# An antibody against a Sedimenticola zinc-finger protein

The surface covered by this antibody Fv was a patch of strands and loops on a zinc-finger domain-containing protein from Sedimenticola. It offered charged side chains, small nonpolar spots and stretches of accessible backbone.

Target sequence: MTQPETQIEAPSKTVVTVTKADLPLTCPRADDPTTGLHPRVAIPLKNPGDEASCRYCRTRYRLVE

Starting antibody: VH: EVQLVESGGGLVQPGGSLRLSCAASGFTFSNDDMNWVRQAPGKGLEWVGQIIKGADGDTTHYAESVKGRFTISRDDSKNSLYLQMNSLKTEDTAVYYCARESTINGVGLDYWGQGTTVTVSS VL: DIVMTQTPLSLSVTPGQPASISCKSSQSLLSKFGFTELNWVLQKPGQSPQRLIYEASNRASGVPDRFSGSGSGTDFTLKISRVEAEDVGVYYCMQTLKLRTFGQGTKLEIK

Here is the predicted structure of the unmutated complex.
């Protein structure tokens, strides 16, 4: 059973910073042990300053140079 | 500013085909999942389908009412989303909207185009 | 498929009075990550739809605070504390848990 809808703080205020070396980026990341929690999806980031969130777990990512 | 502009609507006979386009600007189109939504005259909104960025390429999903007849595709180099509609029926008559999936402020359709009208009639 | 059922389908409200719209889903919209996957969308006359509420209760940018969403599980409510003339239009709930499904819409009119 998942947690009650109000129990979890909104997605982390911390944005995961990534660089071009981390591309192509997925969620969960390739070596992340949480692979079974949701389908692995692309987190496409192209330009420095771009942000995106996972459509499932809401983890936020930002591309820096 | 974010803009989504649909085109390609028109009059077509039952059994015909039509291809809709959605031109995107003002954001990095290649980063975002996209949806098609339609609205029959005088009726409510009906989700048509989506194209999402999967780990192994784009993945599409469709409403049961259009599955097998409609195909969603995109061309990120042209900032364009497409809806290929085959075997059209009179019940496919609607205004068709493209909509961007939100990536930051919760999941949902945060920007919508102005729509293009498809009329399927004898 | 997740079916979304709205009530009422139409309402007329005197300006300045509250309005309340109900939306029920055929199954819980609580995700395994703890998010309630319910949006509210407004389509004003002659306009494209616009998002009002995401995750059941969070207002989208630029949406006045007289709009509020509440509910959990399968039962959701959109309230407008004091209806204004610009609020006329059709309100839809939309689930985002499994694909996307809209409710039938609720037409709000001023009387």

All structures and effects on binding were computed, not measured. Numbering runs sequentially along each chain. Antibody residues are labelled heavy or light, and all others belong to the target.

## The loops around the rim

The first mutant combined heavy K53I with light F33E. Heavy Lys53 had shared a backbone hydrogen bond with Ala42, while light Phe33 lay against Leu37, His38, Tyr56 and Cys57. The variant showed better predicted binding and became the running best.

In a shifted pose, heavy Ile53 rested on Pro44, light Glu33 kept only Tyr56 and Cys57, and heavy Asn31 gained a hydrogen bond to the Lys46 backbone. Isoleucine plausibly suited the nonpolar proline ring, though either replacement could have been responsible.

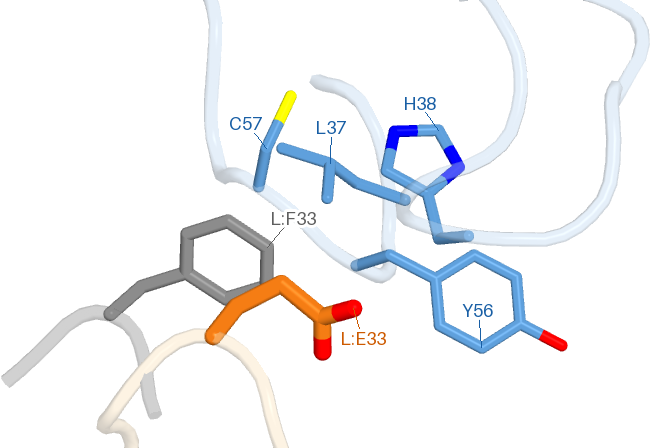
Light F33E beside Leu37, His38, Tyr56 and Cys57, with the old side chain gray, the new one orange and target residues blue. These views use one predicted model apiece and draw its polar contacts as dashes; the text goes by what most predictions agree on, which may be fewer bonds.

Next came heavy S30I/I104V. Heavy Ser30 had grazed Pro44 and Lys46, and heavy Ile104 had packed against Glu51, Ala52 and Arg60. The pair was predicted to impair binding severely. Both new side chains made only glancing contact, and heavy Asn31 lost its hydrogen bonds. Valine, one carbon smaller than isoleucine, may have underfilled its site.

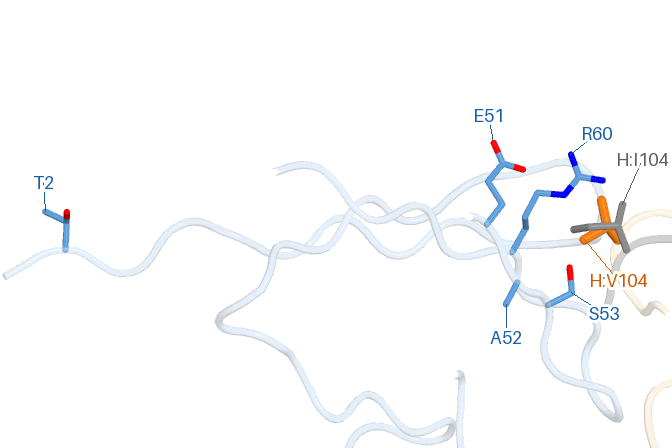
Heavy I104V near Glu51, Ala52, Ser53 and Arg60.

## Around Arg55 and Arg58

Heavy V107N replaced a valine in the third heavy-chain loop that leaned on Arg55. Engineered into the running best, it tightened modelled binding and was carried forward. Asparagine kept the packing and added a hydrogen bond to the Arg55 backbone, which valine's side chain cannot make. That apparently outweighed the loss of a bond between heavy Thr103 and Ser53.

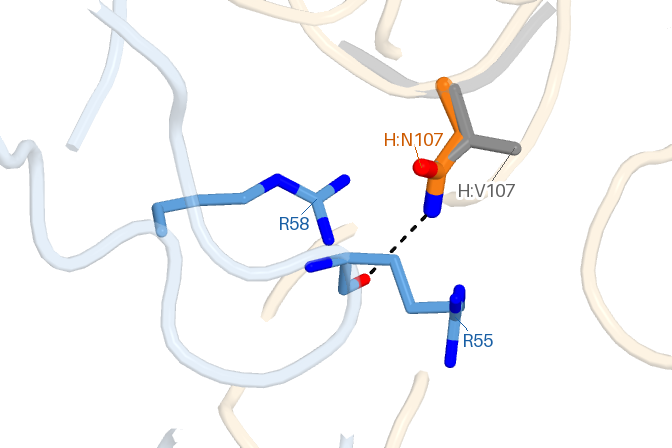
Heavy V107N beside Arg55 and Arg58.

Heavy N107Y with light E33S/F35E changed that asparagine on Arg55, the glutamate on Tyr56 and Cys57, and a phenylalanine on Cys57 and Arg58. Afterwards, the antibody was predicted to hold on far more loosely than the running best. No reliable pose emerged, so contacts could not explain why.

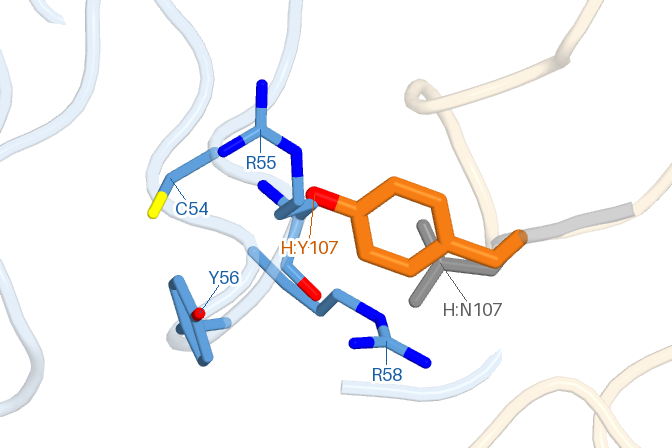
Heavy N107Y laid onto the earlier pose, near Cys54, Arg55, Tyr56 and Arg58.

Light K32R exchanged a lysine that had no stable partner on the target. With this replacement, recognition was expected to continue essentially unaltered, and the running best stayed. Arginine preserved the charge and merely brushed Gly36 and Leu37, probably too lightly to matter.

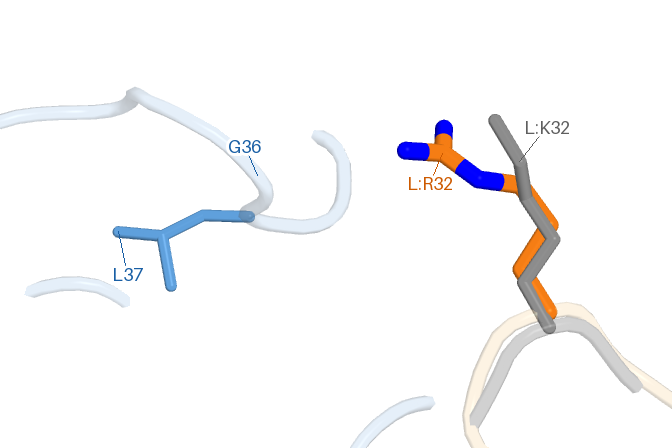
Light K32R near Gly36 and Leu37.

Heavy N107Y with light E33T revisited the asparagine bonded to Arg55 and the glutamate against Tyr56 and Cys57. This mutant showed much poorer predicted binding.

Heavy Tyr107 hydrogen-bonded to the backbones of Ser53 and Arg55, and light Thr33 to that of Tyr56, while heavy Ile104 lost Arg60. These contacts did not readily explain the drop, although tyrosine's bulk may have been costly. Extra hydrogen bonds did not guarantee a better prediction.

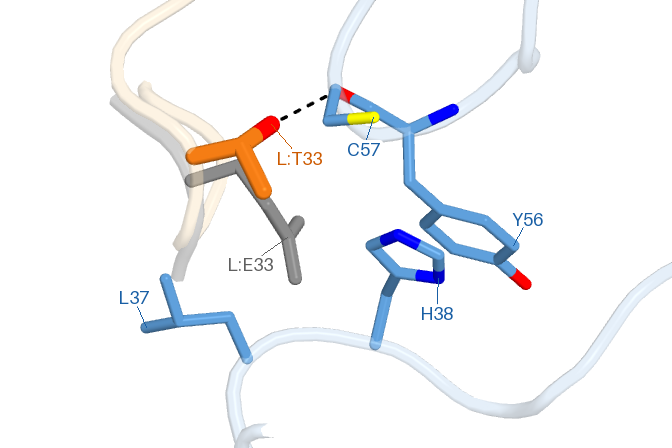
Light E33T beside Leu37, His38, Tyr56 and Cys57.

Heavy N105Y came with light F35D/E37Q. Heavy Asn105 had no lasting contact, light Phe35 covered Cys57 and Arg58, and light Glu37 formed a salt bridge with Arg58. Together, the replacements greatly impaired computed binding.

Heavy Tyr105 found no partner, light Gln37 only packed against Arg58, and light Asp35 took over the salt bridge. The pose shifted, and heavy Thr28 lost Lys46 and Asn47. Relocating the charge may have been poor compensation for losing the aromatic ring.

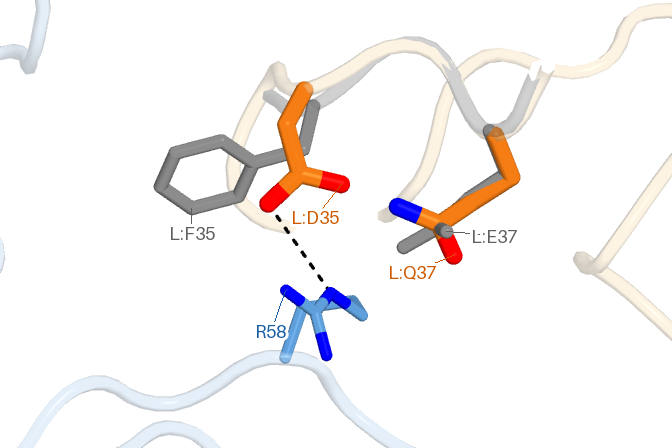
Light F35D/E37Q around Arg58, with the old binder laid onto the new pose.

## The stretch from Ala42 to Ser53

Heavy S30K/G54R altered a serine that skimmed Pro44 and Lys46 and a glycine that just reached Ala42. Built into the running best, the pair loosened predicted binding drastically. The antibody could not be placed with confidence, so crowding by two long, positive side chains was only a possible explanation.

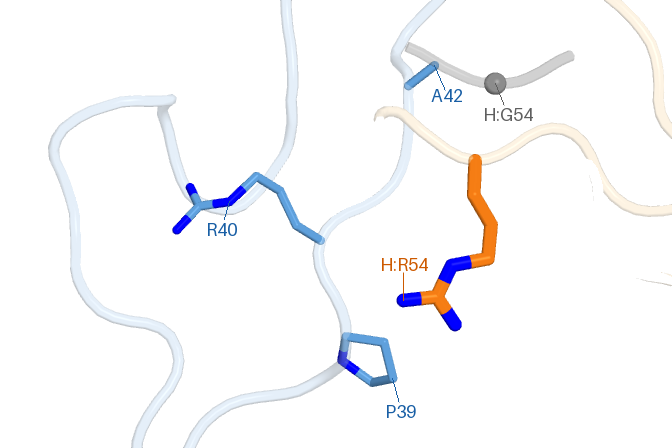
Heavy G54R near Pro39, Arg40 and Ala42.

Heavy T103S trimmed a threonine that touched Ala52 and shared a backbone hydrogen bond with Ser53. The modelled antibody then held on about as tightly as the running best, which stayed in place. Serine lost the Ala52 packing but kept the bond, suggesting that threonine's methyl group was dispensable.

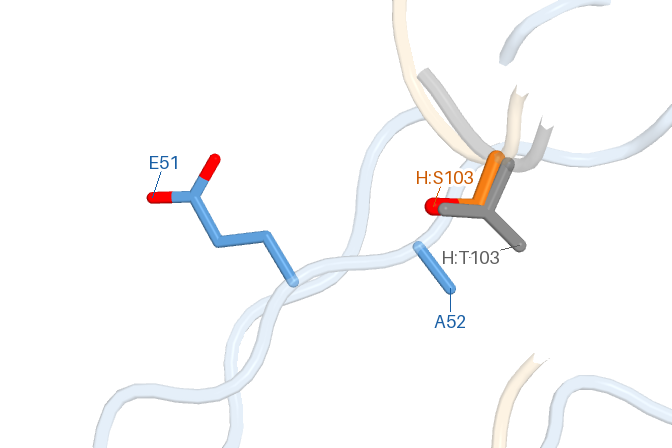
Heavy T103S beside Glu51 and Ala52.

Heavy T28L replaced a threonine that lay against Lys46 and hydrogen-bonded to Asn47. Recognition was expected to deteriorate with this change. Leucine still met Lys46 but had no hydroxyl to offer Asn47, and nearby heavy Asn31 lost its hold on Leu45 and Lys46. The small polar side chain probably helped seat the whole loop.

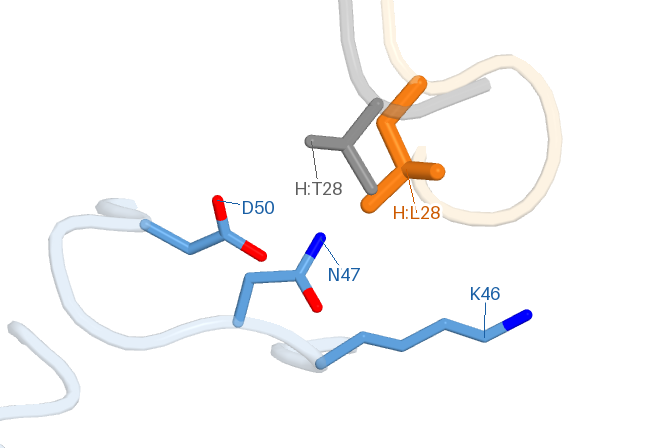
Heavy T28L near Lys46, Asn47 and Asp50.

## The central segment and its flanks

Heavy N107S with light R59E changed the asparagine on Arg55 and an arginine with no regular target contact. The mutant showed far poorer computed binding. Light Glu59 remained unengaged, while heavy Ser107 only grazed Arg55 and Arg58. Serine was perhaps too short for the backbone hydrogen bond, though the charge reversal could also have contributed.

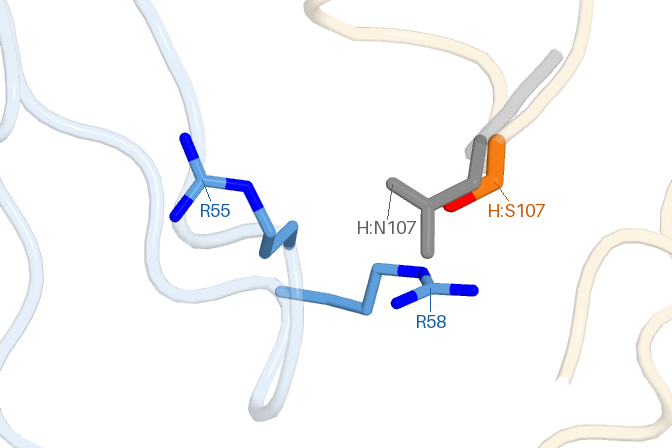
Heavy N107S beside Arg55 and Arg58.

Light E33Y put a ring in place of the glutamate against Tyr56 and Cys57. It was predicted to impair binding. Tyrosine kept both contacts and added His38, but the pose shifted and heavy Asn31 lost its bond to Lys46. More packing on one flank may have come at the expense of the other.

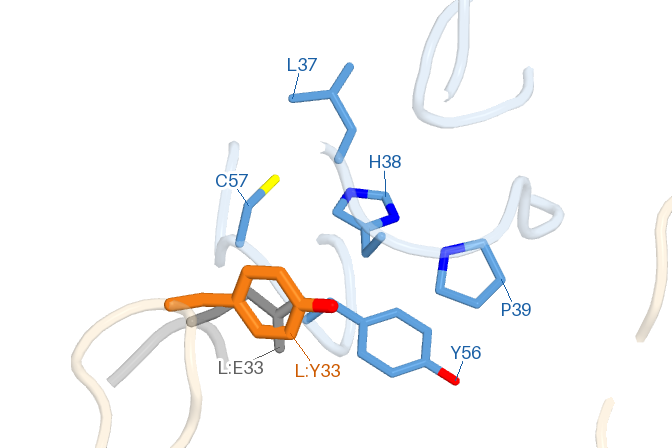
Light E33Y among Leu37, His38, Pro39, Tyr56 and Cys57.

Heavy I53K/I104V was paired with light N58K. Heavy Ile53 had covered Pro44, heavy Ile104 had met Glu51, Ala52 and Arg60, and light Asn58 had no steady partner. Introduced into the running best, these replacements greatly loosened modelled binding.

The antibody adopted a different pose, with heavy Lys53 off Pro44, heavy Val104 on Asp50, and light Lys58 near the positive Lys13 and Arg60. Lost nonpolar packing and charge repulsion were both plausible causes.

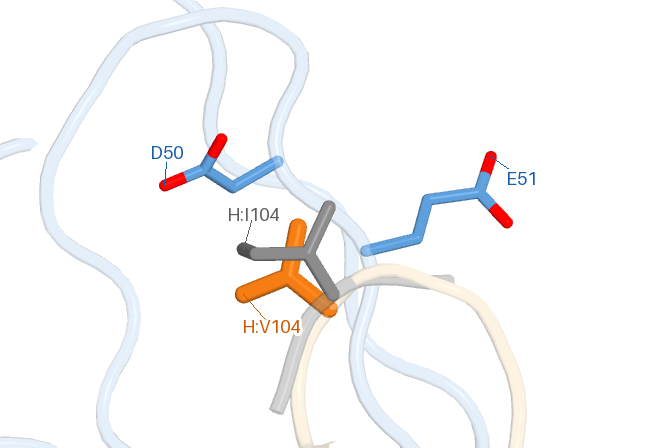
Heavy I104V near Asp50 and Glu51, with the old binder laid onto the new pose.

Heavy G106Y added a side chain where glycine had scarcely reached Arg58. Afterwards, the predicted grip was far looser than that of the running best. Tyrosine spread over Ser53, Cys54, Arg55 and Arg58, but heavy Thr28 lost Lys46 and Asn47, and heavy Asn31 lost Leu45. The ring seemingly levered the first heavy-chain loop out of position.

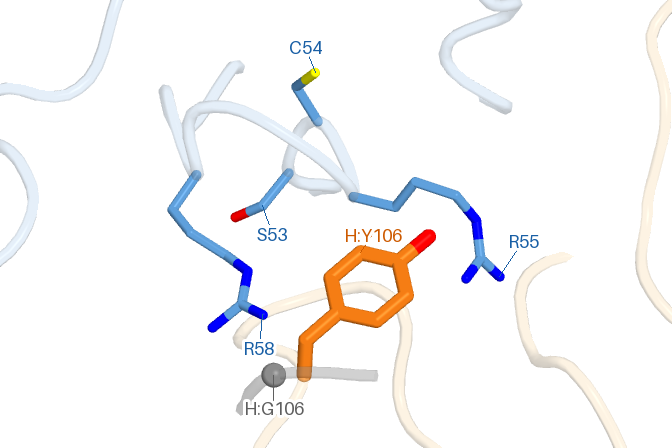
Heavy G106Y beside Ser53, Cys54, Arg55 and Arg58.

Heavy S30I/N107T with light E33F changed the serine near Pro44 and Lys46, the asparagine on Arg55, and the glutamate on Tyr56 and Cys57. With all three made, recognition was expected to deteriorate sharply.

Heavy Ile30 found no stable contact, and heavy Thr107 lacked the Arg55 backbone bond. Light Phe33 regained Leu37 and His38, yet the heavy chain's bonds to Lys46 and Asn47 disappeared. The missing hydrogen bonds may have outweighed the recovered packing.

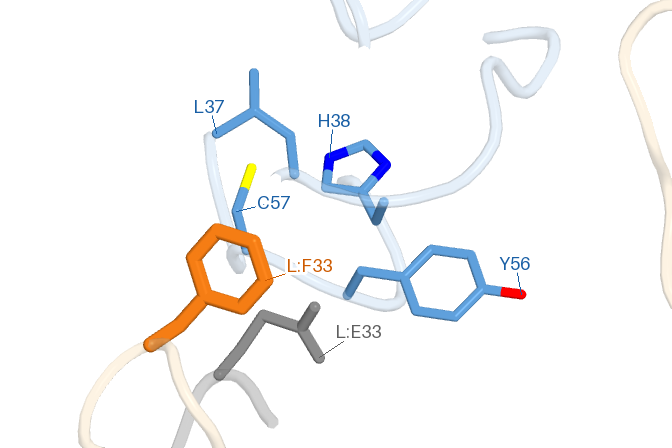
Light E33F beside Leu37, His38, Tyr56 and Cys57.

Heavy D32Y/T103S came with light K32R. Of the old residues, only heavy Thr103 had consistently engaged the target, at Ala52 and Ser53. This mutant showed better predicted binding and became the running best.

Heavy Ser103 kept both contacts, light Arg32 brushed Gly36 and Leu37, and heavy Tyr32 had no steady partner. Since heavy T103S and light K32R had each been neutral alone, the gain presumably came from heavy D32Y or from the combination. The contacts did not explain it.

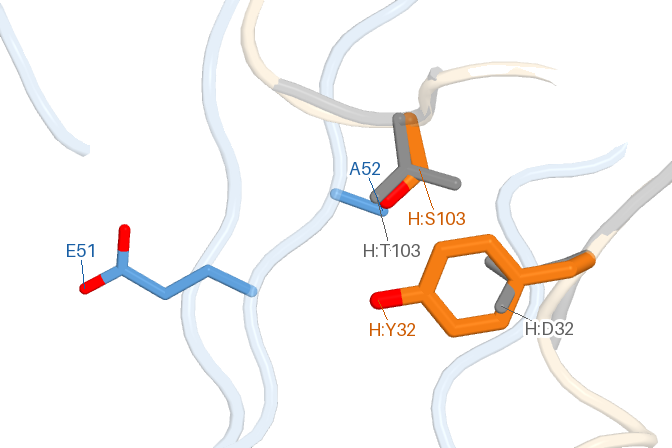
Heavy D32Y/T103S, shown with Glu51 and Ala52.

Heavy S103Y/N107Q with light F35Y enlarged the serine on Ala52 and Ser53, the asparagine on Arg55, and the phenylalanine on Cys57 and Arg58. The set was predicted to impair binding severely.

Heavy Tyr103 lost the Ser53 backbone bond, heavy Gln107 kept its hydrogen bond but not its packing, and light Tyr35 lost Cys57. Heavy Asn31 also let go of Leu45 and Lys46. The centre of the interface probably had little room for larger side chains.

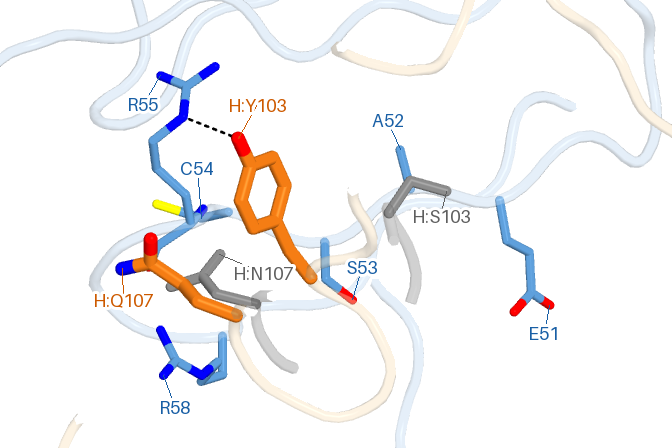
Heavy S103Y/N107Q beside Glu51 through Arg55, and Arg58.

## The whole interface

The best design overall carried heavy D32Y/K53I/T103S/V107N and light K32R/F33E. It was predicted to bind far better than the starting antibody, through a confidently modelled interface.

Final antibody: VH: EVQLVESGGGLVQPGGSLRLSCAASGFTFSNYDMNWVRQAPGKGLEWVGQIIIGADGDTTHYAESVKGRFTISRDDSKNSLYLQMNSLKTEDTAVYYCARESSINGNGLDYWGQGTTVTVSS VL: DIVMTQTPLSLSVTPGQPASISCKSSQSLLSREGFTELNWVLQKPGQSPQRLIYEASNRASGVPDRFSGSGSGTDFTLKISRVEAEDVGVYYCMQTLKLRTFGQGTKLEIK

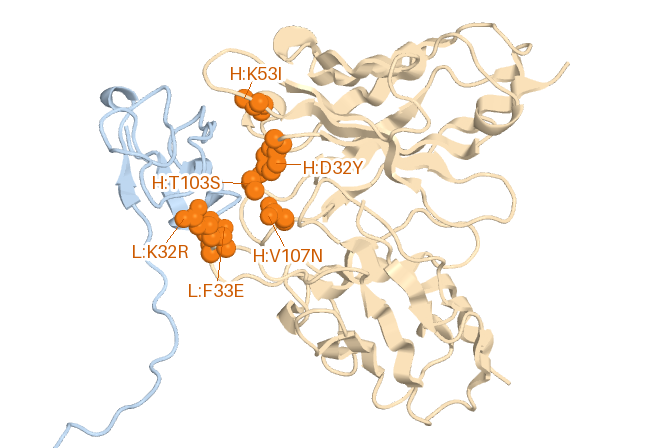
The final complex, with the target pale blue, the antibody pale orange and side chains that differ from the start as orange spheres.

At the centre, the predictions favored a close fit to the target's backbone: asparagine at heavy 107 for Arg55, and serine or threonine at heavy 103, pairing backbone to backbone with Ser53. Along the Pro44 to Asp50 flank, they favored the polar heavy Thr28 and heavy Asn31, whose contacts were often lost in poorer mutants.

Nonpolar packing came from heavy Ile53 on Pro44, heavy Ile104 on Glu51, Ala52 and Arg60, and light Phe35 on Cys57 and Arg58, though none was tested alone. Acidic side chains met the central arginines, with heavy Asp33 on Arg55 and both light Glu37 and light Glu55 on Arg58.

The predictions argued against an aromatic ring in place of light Glu33, bulk at heavy Gly106, and leucine in place of heavy Thr28. Every mutant that replaced heavy Asn107 also fared far worse, although each carried other changes. Overall, they favored designs that kept the centre and the flank seated together over designs that added contacts at one spot.